# Reshaping a minibinder, side chain by side chain

The target is a PTS EIIB type-2 domain-containing protein.

Target sequence: MLKIGTACGSGLGSSFMVQMNIESVLSDLNVSDVEVEHYDLGGADPNAADIWIVGRDLADSASHLGDVRILNSIIDMDELRELITKLCEEKGLI

Starting binder: MSKREKLRWVKERLREIAAKYGDDRGQWARSLIPVIERLEAEEDDEKGVEMTIDILRDMLADVSPESVELRRRIREMIAVLEQ

Co-folded model of the target and the binder:
Amino acid sequence: MLKIGTACGSGLGSSFMVQMNIESVLSDLNVSDVEVEHYDLGGADPNAADIWIVGRDLADSASHLGDVRILNSIIDMDELRELITKLCEEKGLI
Amino acid sequence: MSKREKLRWVKERLREIAAKYGDDRGQWARSLIPVIERLEAEEDDEKGVEMTIDILRDMLADVSPESVELRRRIREMIAVLEQ
């Protein structure tokens, strides 16, 4: 099971919104074997997720998380869909 | 207004934004409504308001300075939630 962690913005709100948006994209793609969870970056354990979706504003603080994919705008749903679709293709989930 | 009433008021403002904008701004507003509904279902009212404010502030920082009307609407929603 693939685990995706989100860390965006200055609190938990935006990370949670991104989690829900990712879950919506996964549903549209009929992908079910993926777990998504939101985190406050300050307390994020690198081992809590396999891939990290991190907002551009936090990128400099996220280098220790391993596999990090940058989200440039939390308002850009097309960016998110493209990012998640590509990730699913890379992992053979679609 | 109670915290729950403020969140309902915010959802109506988001529906107006979704109807007004046919691009990613409207998509964002549409996607935020179910996020607020889930916060209403899973968090106490104070936490739901706090997380909604977090989202709106981050969105305000993300939205182009040239989108004056959208920025005004977001600031208004934040102000109501903070009352």
């Amino acid at each position: 099971m693939l685990k995706i962690g989100t860390a965006c913005g200055s609190g938990l709100g935006s990370s949670f919104m991104v989690q829900m948006n990712i879950e919506s994209v996964l549903s549209d793609l009929n992908v079910s074997d993926v777990e998504v969870e939101h985190y406050d970056l300050g307390g994020a354990d690198p081992n809590a997720a396999d891939i990290w979706i991190v907002g551009r504003d936090l990128a400099d603080s996220a280098s220790h998380l391993g596999d990090v994919r940058i989200l440039n705008s939390i308002i850009d749903m097309d960016e998110l869909r493209e990012l998640i679709t590509k990730l699913c293709e890379e992992k053979g989930l679609i | 207004m109670s915290k729950r009433e403020k969140l309902r008021w915010v959802k109506e403002r988001l529906r107006e934004i979704a109807a007004k904008y046919g691009d990613d701004r409207g998509q964002w507003a549409r996607s935020l409504i179910p996020v607020i509904e889930r916060l209403e279902a899973e968090e106490d009212d104070e936490k739901g308001v706090e997380m909604t404010i977090d989202i709106l502030r981050d969105m305000l920082a993300d939205v182009s300075p040239e989108s004056v009307e959208l920025r005004r609407r977001i600031r208004e929603m934040i102000a109501v939630l903070e009352q």

All structures and outcomes here are computed predictions, not laboratory measurements.

## 1. What does Arg38→Leu do?

The binder's Arg38 rests on target Phe16 and Met20 and forms a salt bridge with Glu23. The change underperforms in silico, so the starting design remains the template for the next step. Leucine keeps both nonpolar contacts, which points to the lost charge pair as the cost.

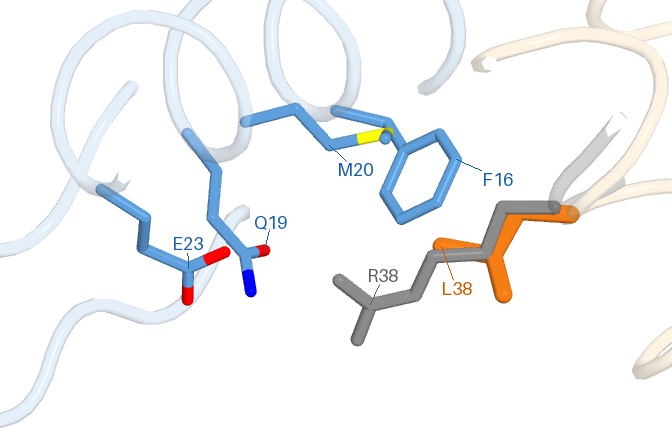
Arg38→Leu beside target Phe16, Met20 and Glu23, with the old side chain gray, the new one orange and target residues blue. In every panel, a dashed line is a polar contact in that particular model; the discussion ignores those that don't recur across predictions.

## 2. How does Asp54→Tyr fare?

Binder Asp54 only grazes the target stretch from Gly11 to Ser14. The modelled interface deteriorates sharply. Tyrosine hardly reaches Gly13, the binder shifts, and its Val35 and Arg38 leave target Phe16. The ring may be too bulky here.

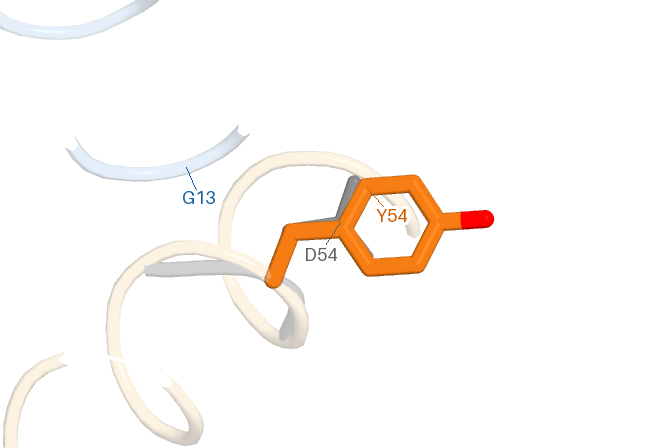
Asp54→Tyr near target Gly13, with the old binder overlaid on the new pose.

## 3. What about Leu39→Phe, Asp54→Glu and Ile55→Arg?

In the template, Leu39 touches target Phe16, Asp54 skims Gly11 through Ser14, and Ile55 meets Gly13 and Met17. The calculation strongly disfavors the trio. No reliable pose emerges, so contacts cannot identify a culprit.

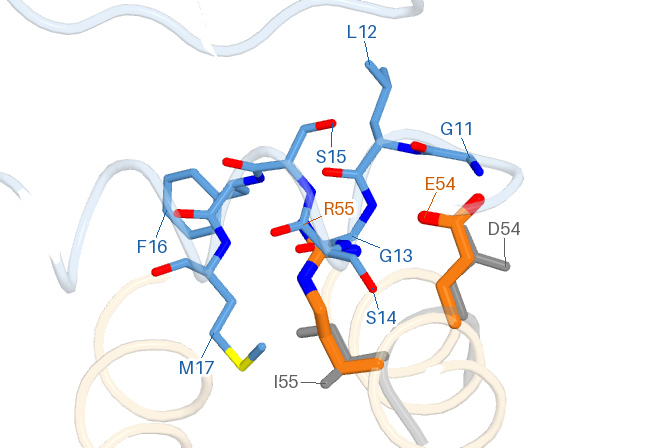
Ile55→Arg and Asp54→Glu overlaid on the earlier pose, near target Gly13, Ser14 and Met17.

## 4. What follows from Met59→Tyr?

Binder Met59 lies against the target loop residues Ile74 and Ile75. With tyrosine, the modelled interaction gets weaker. The ring finds no steady partner, the pose moves, and binder Met51 loses target Leu12 and Gly13. A flexible chain probably fits more easily.

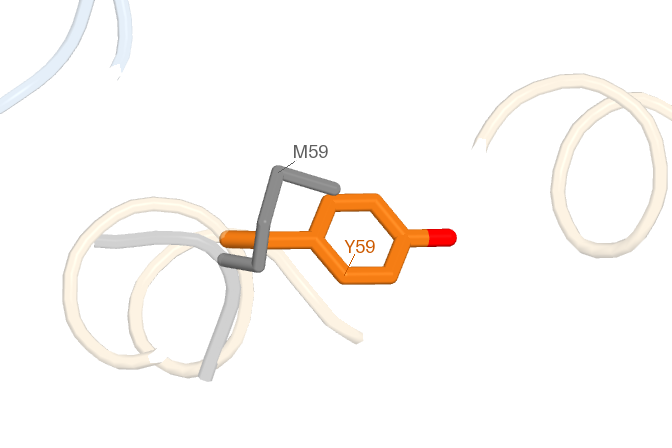
Met59→Tyr, with the old binder overlaid on the new pose and no target residue close enough to draw.

## 5. What is the effect of Asp58→Thr?

Binder Asp58 touches target Gly9 and hydrogen-bonds to Ser14. This change is expected to hurt. Threonine keeps the Ser14 bond and trades Gly9 for Ile74. A carboxylate may better suit the nearby hydroxyls and backbone amides.

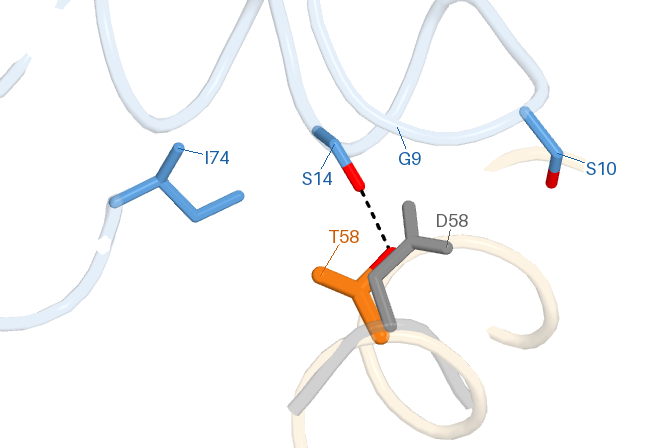
Asp58→Thr among target Gly9, Ser10, Ser14 and Ile74.

## 6. How does Asp62→Leu compare?

Binder Asp62 hydrogen-bonds to target Ser73 and the backbone of Ile74 and Ile75. The calculation finds little difference, and the template stays. Leucine leans on both isoleucines, perhaps making up in nonpolar contact what it loses in hydrogen bonds.

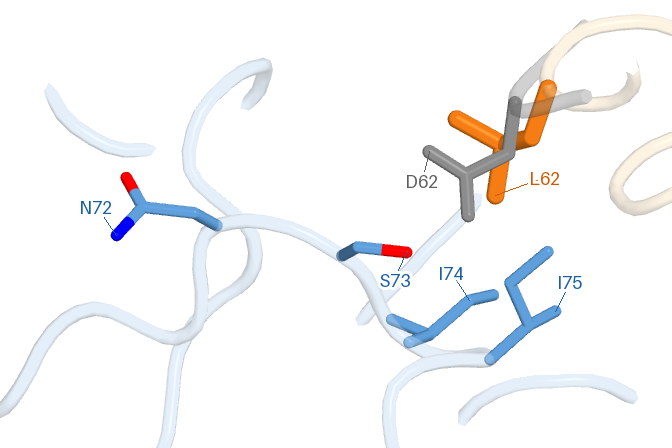
Asp62→Leu beside target Ser73, Ile74 and Ile75.

## 7. What happens with Asp54→Phe?

The template's Asp54 sits lightly against target Gly11 through Ser14. Phenylalanine underperforms badly in silico. Like tyrosine, it merely brushes Gly13, while the pose shifts and binder Val35 loses target Phe16 and Met17. This implicates the ring itself rather than tyrosine's hydroxyl.

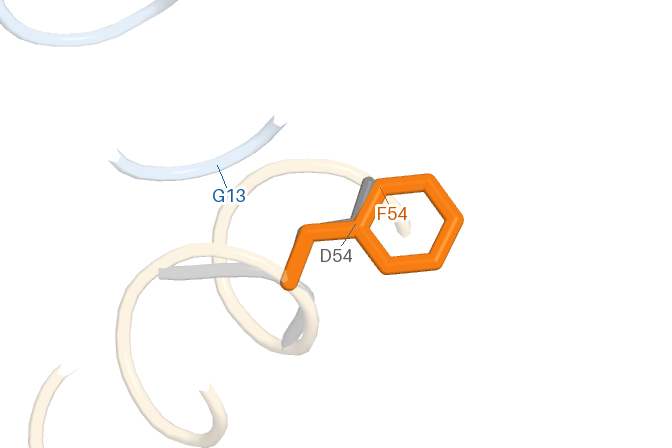
Asp54→Phe near target Gly13, with the old binder overlaid on the new pose.

## 8. How do Leu32→Gly, Asp54→His and Val63→Ala combine?

Binder Leu32 contacts target Met17, while Asp54 and Val63 only graze the target's Gly13 region and Ile75, respectively. The modelled interface deteriorates. In a shifted pose, His54 reaches target Leu12, Gly32 scarcely meets Met17, and Ala63 has no steady partner. Lost packing or added bulk could be responsible.

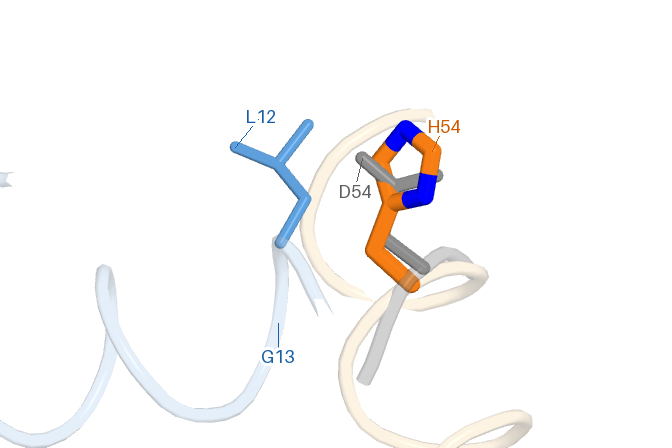
Asp54→His near target Leu12 and Gly13, with the old binder overlaid on the new pose.

## 9. What about Trp28→Tyr, Met51→Tyr and Asp54→Ser?

Binder Trp28 rests on target Ile75, Met51 covers Leu12, Gly13 and Phe16, and Asp54 skims the Gly13 region. The variant far outperforms the template in silico and replaces it.

Tyr28 still touches Ile75. Tyr51 keeps methionine's partners and adds packing and a hydrogen bond with target His38, while Ser54 hydrogen-bonds to the Gly13 backbone. Longer reach at 51 and a compact polar group at 54 plausibly help, though no change is tested alone.

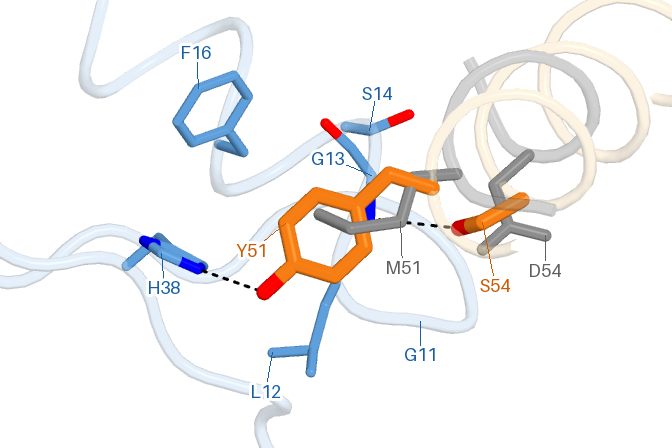
Met51→Tyr and Asp54→Ser with target Leu12, Gly13, Phe16 and His38.

## 10. What does Leu39→Ile do?

Binder Leu39 sits against target Phe16. Its isomer is disfavored by the calculation. Isoleucine still touches Phe16, but binder Ser54 loses its bond to target Gly13. Branching nearer the backbone may alter how the helices settle.

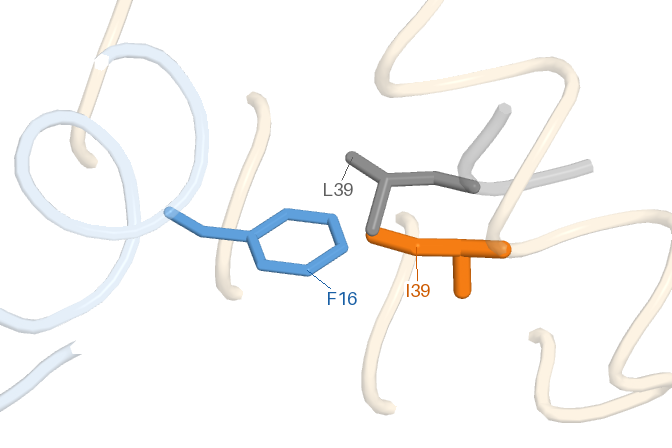
Leu39→Ile beside target Phe16.

## 11. How does Ser54→Asn fare?

Binder Ser54 hydrogen-bonds to the backbone of target Gly13. The modelled interaction gets weaker. Yet asparagine bonds to target Ser10 and the backbone of Leu12, Gly13 and Ser14, so the contacts do not explain the result.

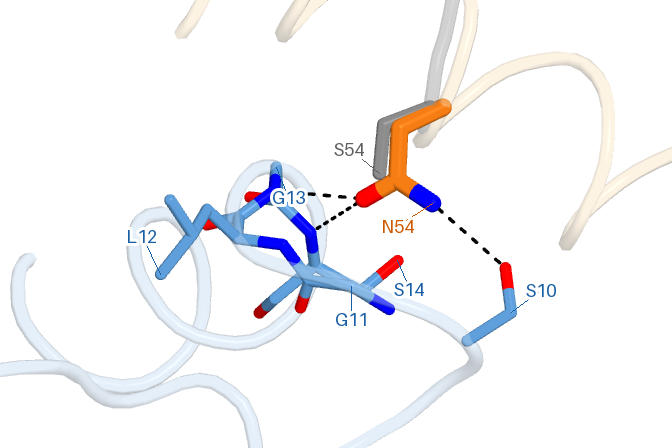
Ser54→Asn along target Ser10 through Ser14.

## 12. What follows from Ile55→Gln?

The template's Ile55 lies against target Gly13. Glutamine is expected to hurt greatly. The binder has no dependable pose, possibly because a polar amide is costly to bury where a hydrocarbon chain fits.

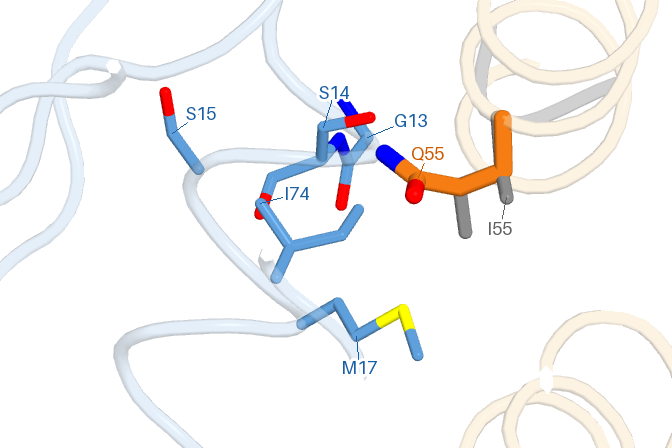
Ile55→Gln overlaid on the earlier pose, near target Gly13, Ser14 and Met17.

## 13. How do Glu42→Phe, Tyr51→Ala and Asp58→His combine?

Binder Glu42 brushes target Phe16, Tyr51 spans Leu12, Gly13, Phe16 and His38, and Asp58 now bonds to both Ser10 and Ser14. The set is heavily disfavored by the calculation. Its placement is uncertain, perhaps because two well-connected side chains disappear together.

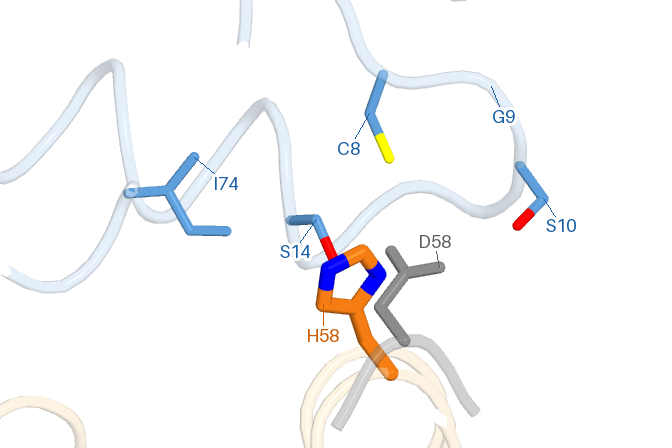
Asp58→His near target Gly9, Ser10 and Ser14.

## 14. What happens with Asp58→Tyr?

Binder Asp58 touches target Gly9 and hydrogen-bonds to Ser10 and Ser14. The modelled interface deteriorates severely. Tyrosine presses against target Cys8, Ser10, Ser14 and Ile74 without those bonds, suggesting that packing is a poor substitute for the carboxylate.

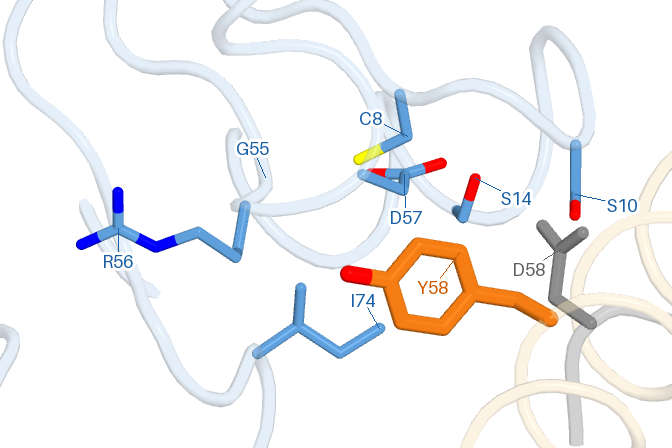
Asp58→Tyr among target Cys8, Ser10, Ser14 and Ile74.

## 15. What is the effect of Ser31→Leu?

Binder Ser31 contacts target Ile75. The modelled interaction gets stronger, and Leu31 joins the template. It keeps Ile75 and reaches target Met77, while binder Asp24 also settles against Ile75. A larger nonpolar chain probably covers this greasy patch better.

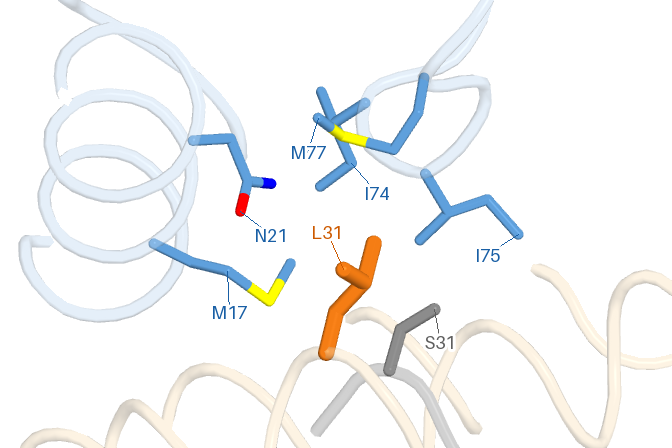
Ser31→Leu near target Met17, Ile75 and Met77.

## 16. What about Val35→Phe, Tyr51→Trp and Ser54→Leu?

Binder Val35 meets target Phe16, Met17 and Met20, while Tyr51 and Ser54 bond to target His38 and Gly13, respectively. The variant underperforms by a wide margin in silico. Both new rings keep their positions' packing partners, but the hydrogen bonds at 51 and 54 vanish. That loss, or crowding, may be the cause.

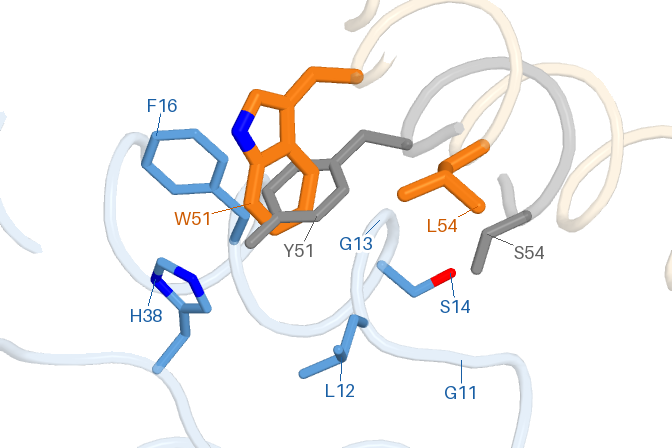
Tyr51→Trp and Ser54→Leu with target Gly13, Phe16 and His38.

## 17. How do Asp24→Ser, Leu31→Phe and Val35→Phe fare?

In the template, Asp24 touches target Ile75, Leu31 covers Ile75 and Met77, and Val35 meets Phe16, Met17 and Met20. Together the changes are expected to hurt considerably. The rings reach more target residues, but binder Ser24 and Gln27 lose hold of Ile75, and Arg38 loses its bridge to target Glu23. Extra bulk may push these partners apart.

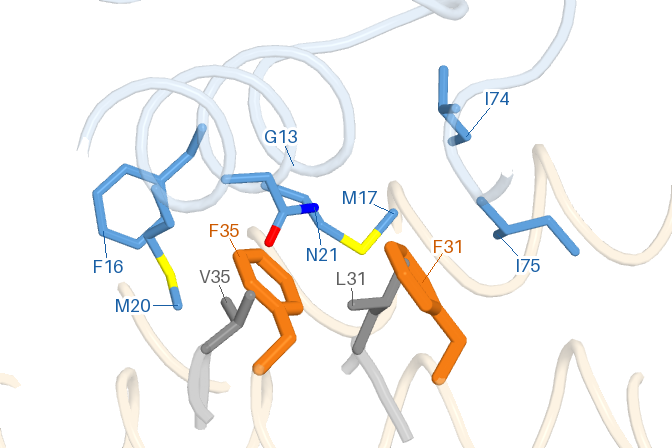
Leu31→Phe and Val35→Phe against target Phe16, Met17, Met20 and Ile75.

## 18. What do Leu31→Asp, Arg38→Lys and Leu39→Glu do?

Binder Leu31 rests on target Ile75 and Met77, Arg38 pairs with Glu23 beside Phe16 and Met20, and Leu39 touches Phe16. The calculation strongly disfavors this combination. No trustworthy pose results, plausibly because acidic groups replace leucines facing nonpolar surfaces.

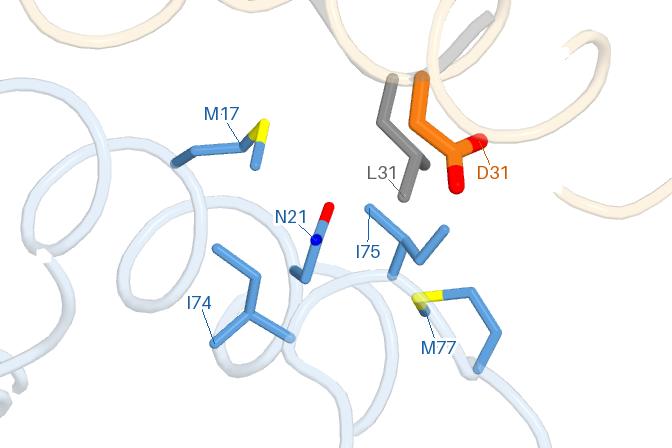
Leu31→Asp overlaid on the earlier pose, near target Met17, Ile75 and Met77.

## What does this target want from a binder?

The best design, from step 15, carries Trp28→Tyr, Ser31→Leu, Met51→Tyr and Asp54→Ser. It far outperforms the start in silico, and its interface is confidently predicted.

Final binder: MSKREKLRWVKERLREIAAKYGDDRGQYARLLIPVIERLEAEEDDEKGVEYTISILRDMLADVSPESVELRRRIREMIAVLEQ

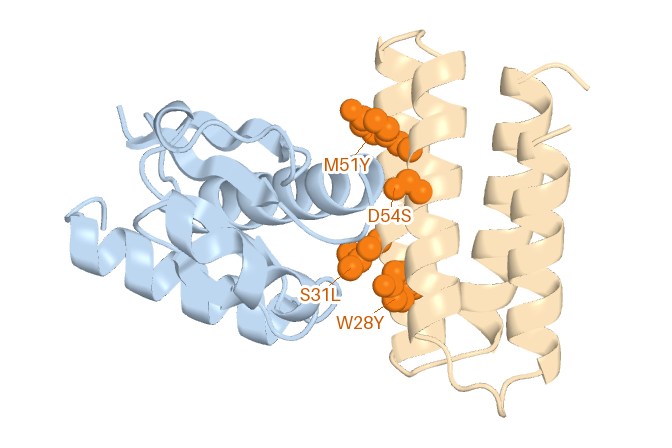
The final complex, with the target pale blue, the binder pale orange and side chains that differ from the start as orange spheres.

On the binder's second helix, the predictions favor nonpolar coverage: Tyr28 and Leu31 at the target's Ile75 and Met77 patch, Val35 against Phe16, Met17 and Met20, and Leu39 on Phe16. Alongside them, Arg38 supplies a positive charge for target Glu23.

On the third helix, they favor close packing and well-placed hydrogen bonds. Tyr51 reaches target His38, a small Ser54 and a nonpolar Ile55 meet target Gly13, and Asp58 offers its carboxylate to target Ser10 and Ser14.

The calculations argue against aromatic rings at binder positions 54, 58 and 59, polar groups at 55 and, less certainly, acids at 31 and 39 or extra bulk at 35. Added contacts alone are a poor guide, especially when they cost a salt bridge or the hydrogen bonds at position 58.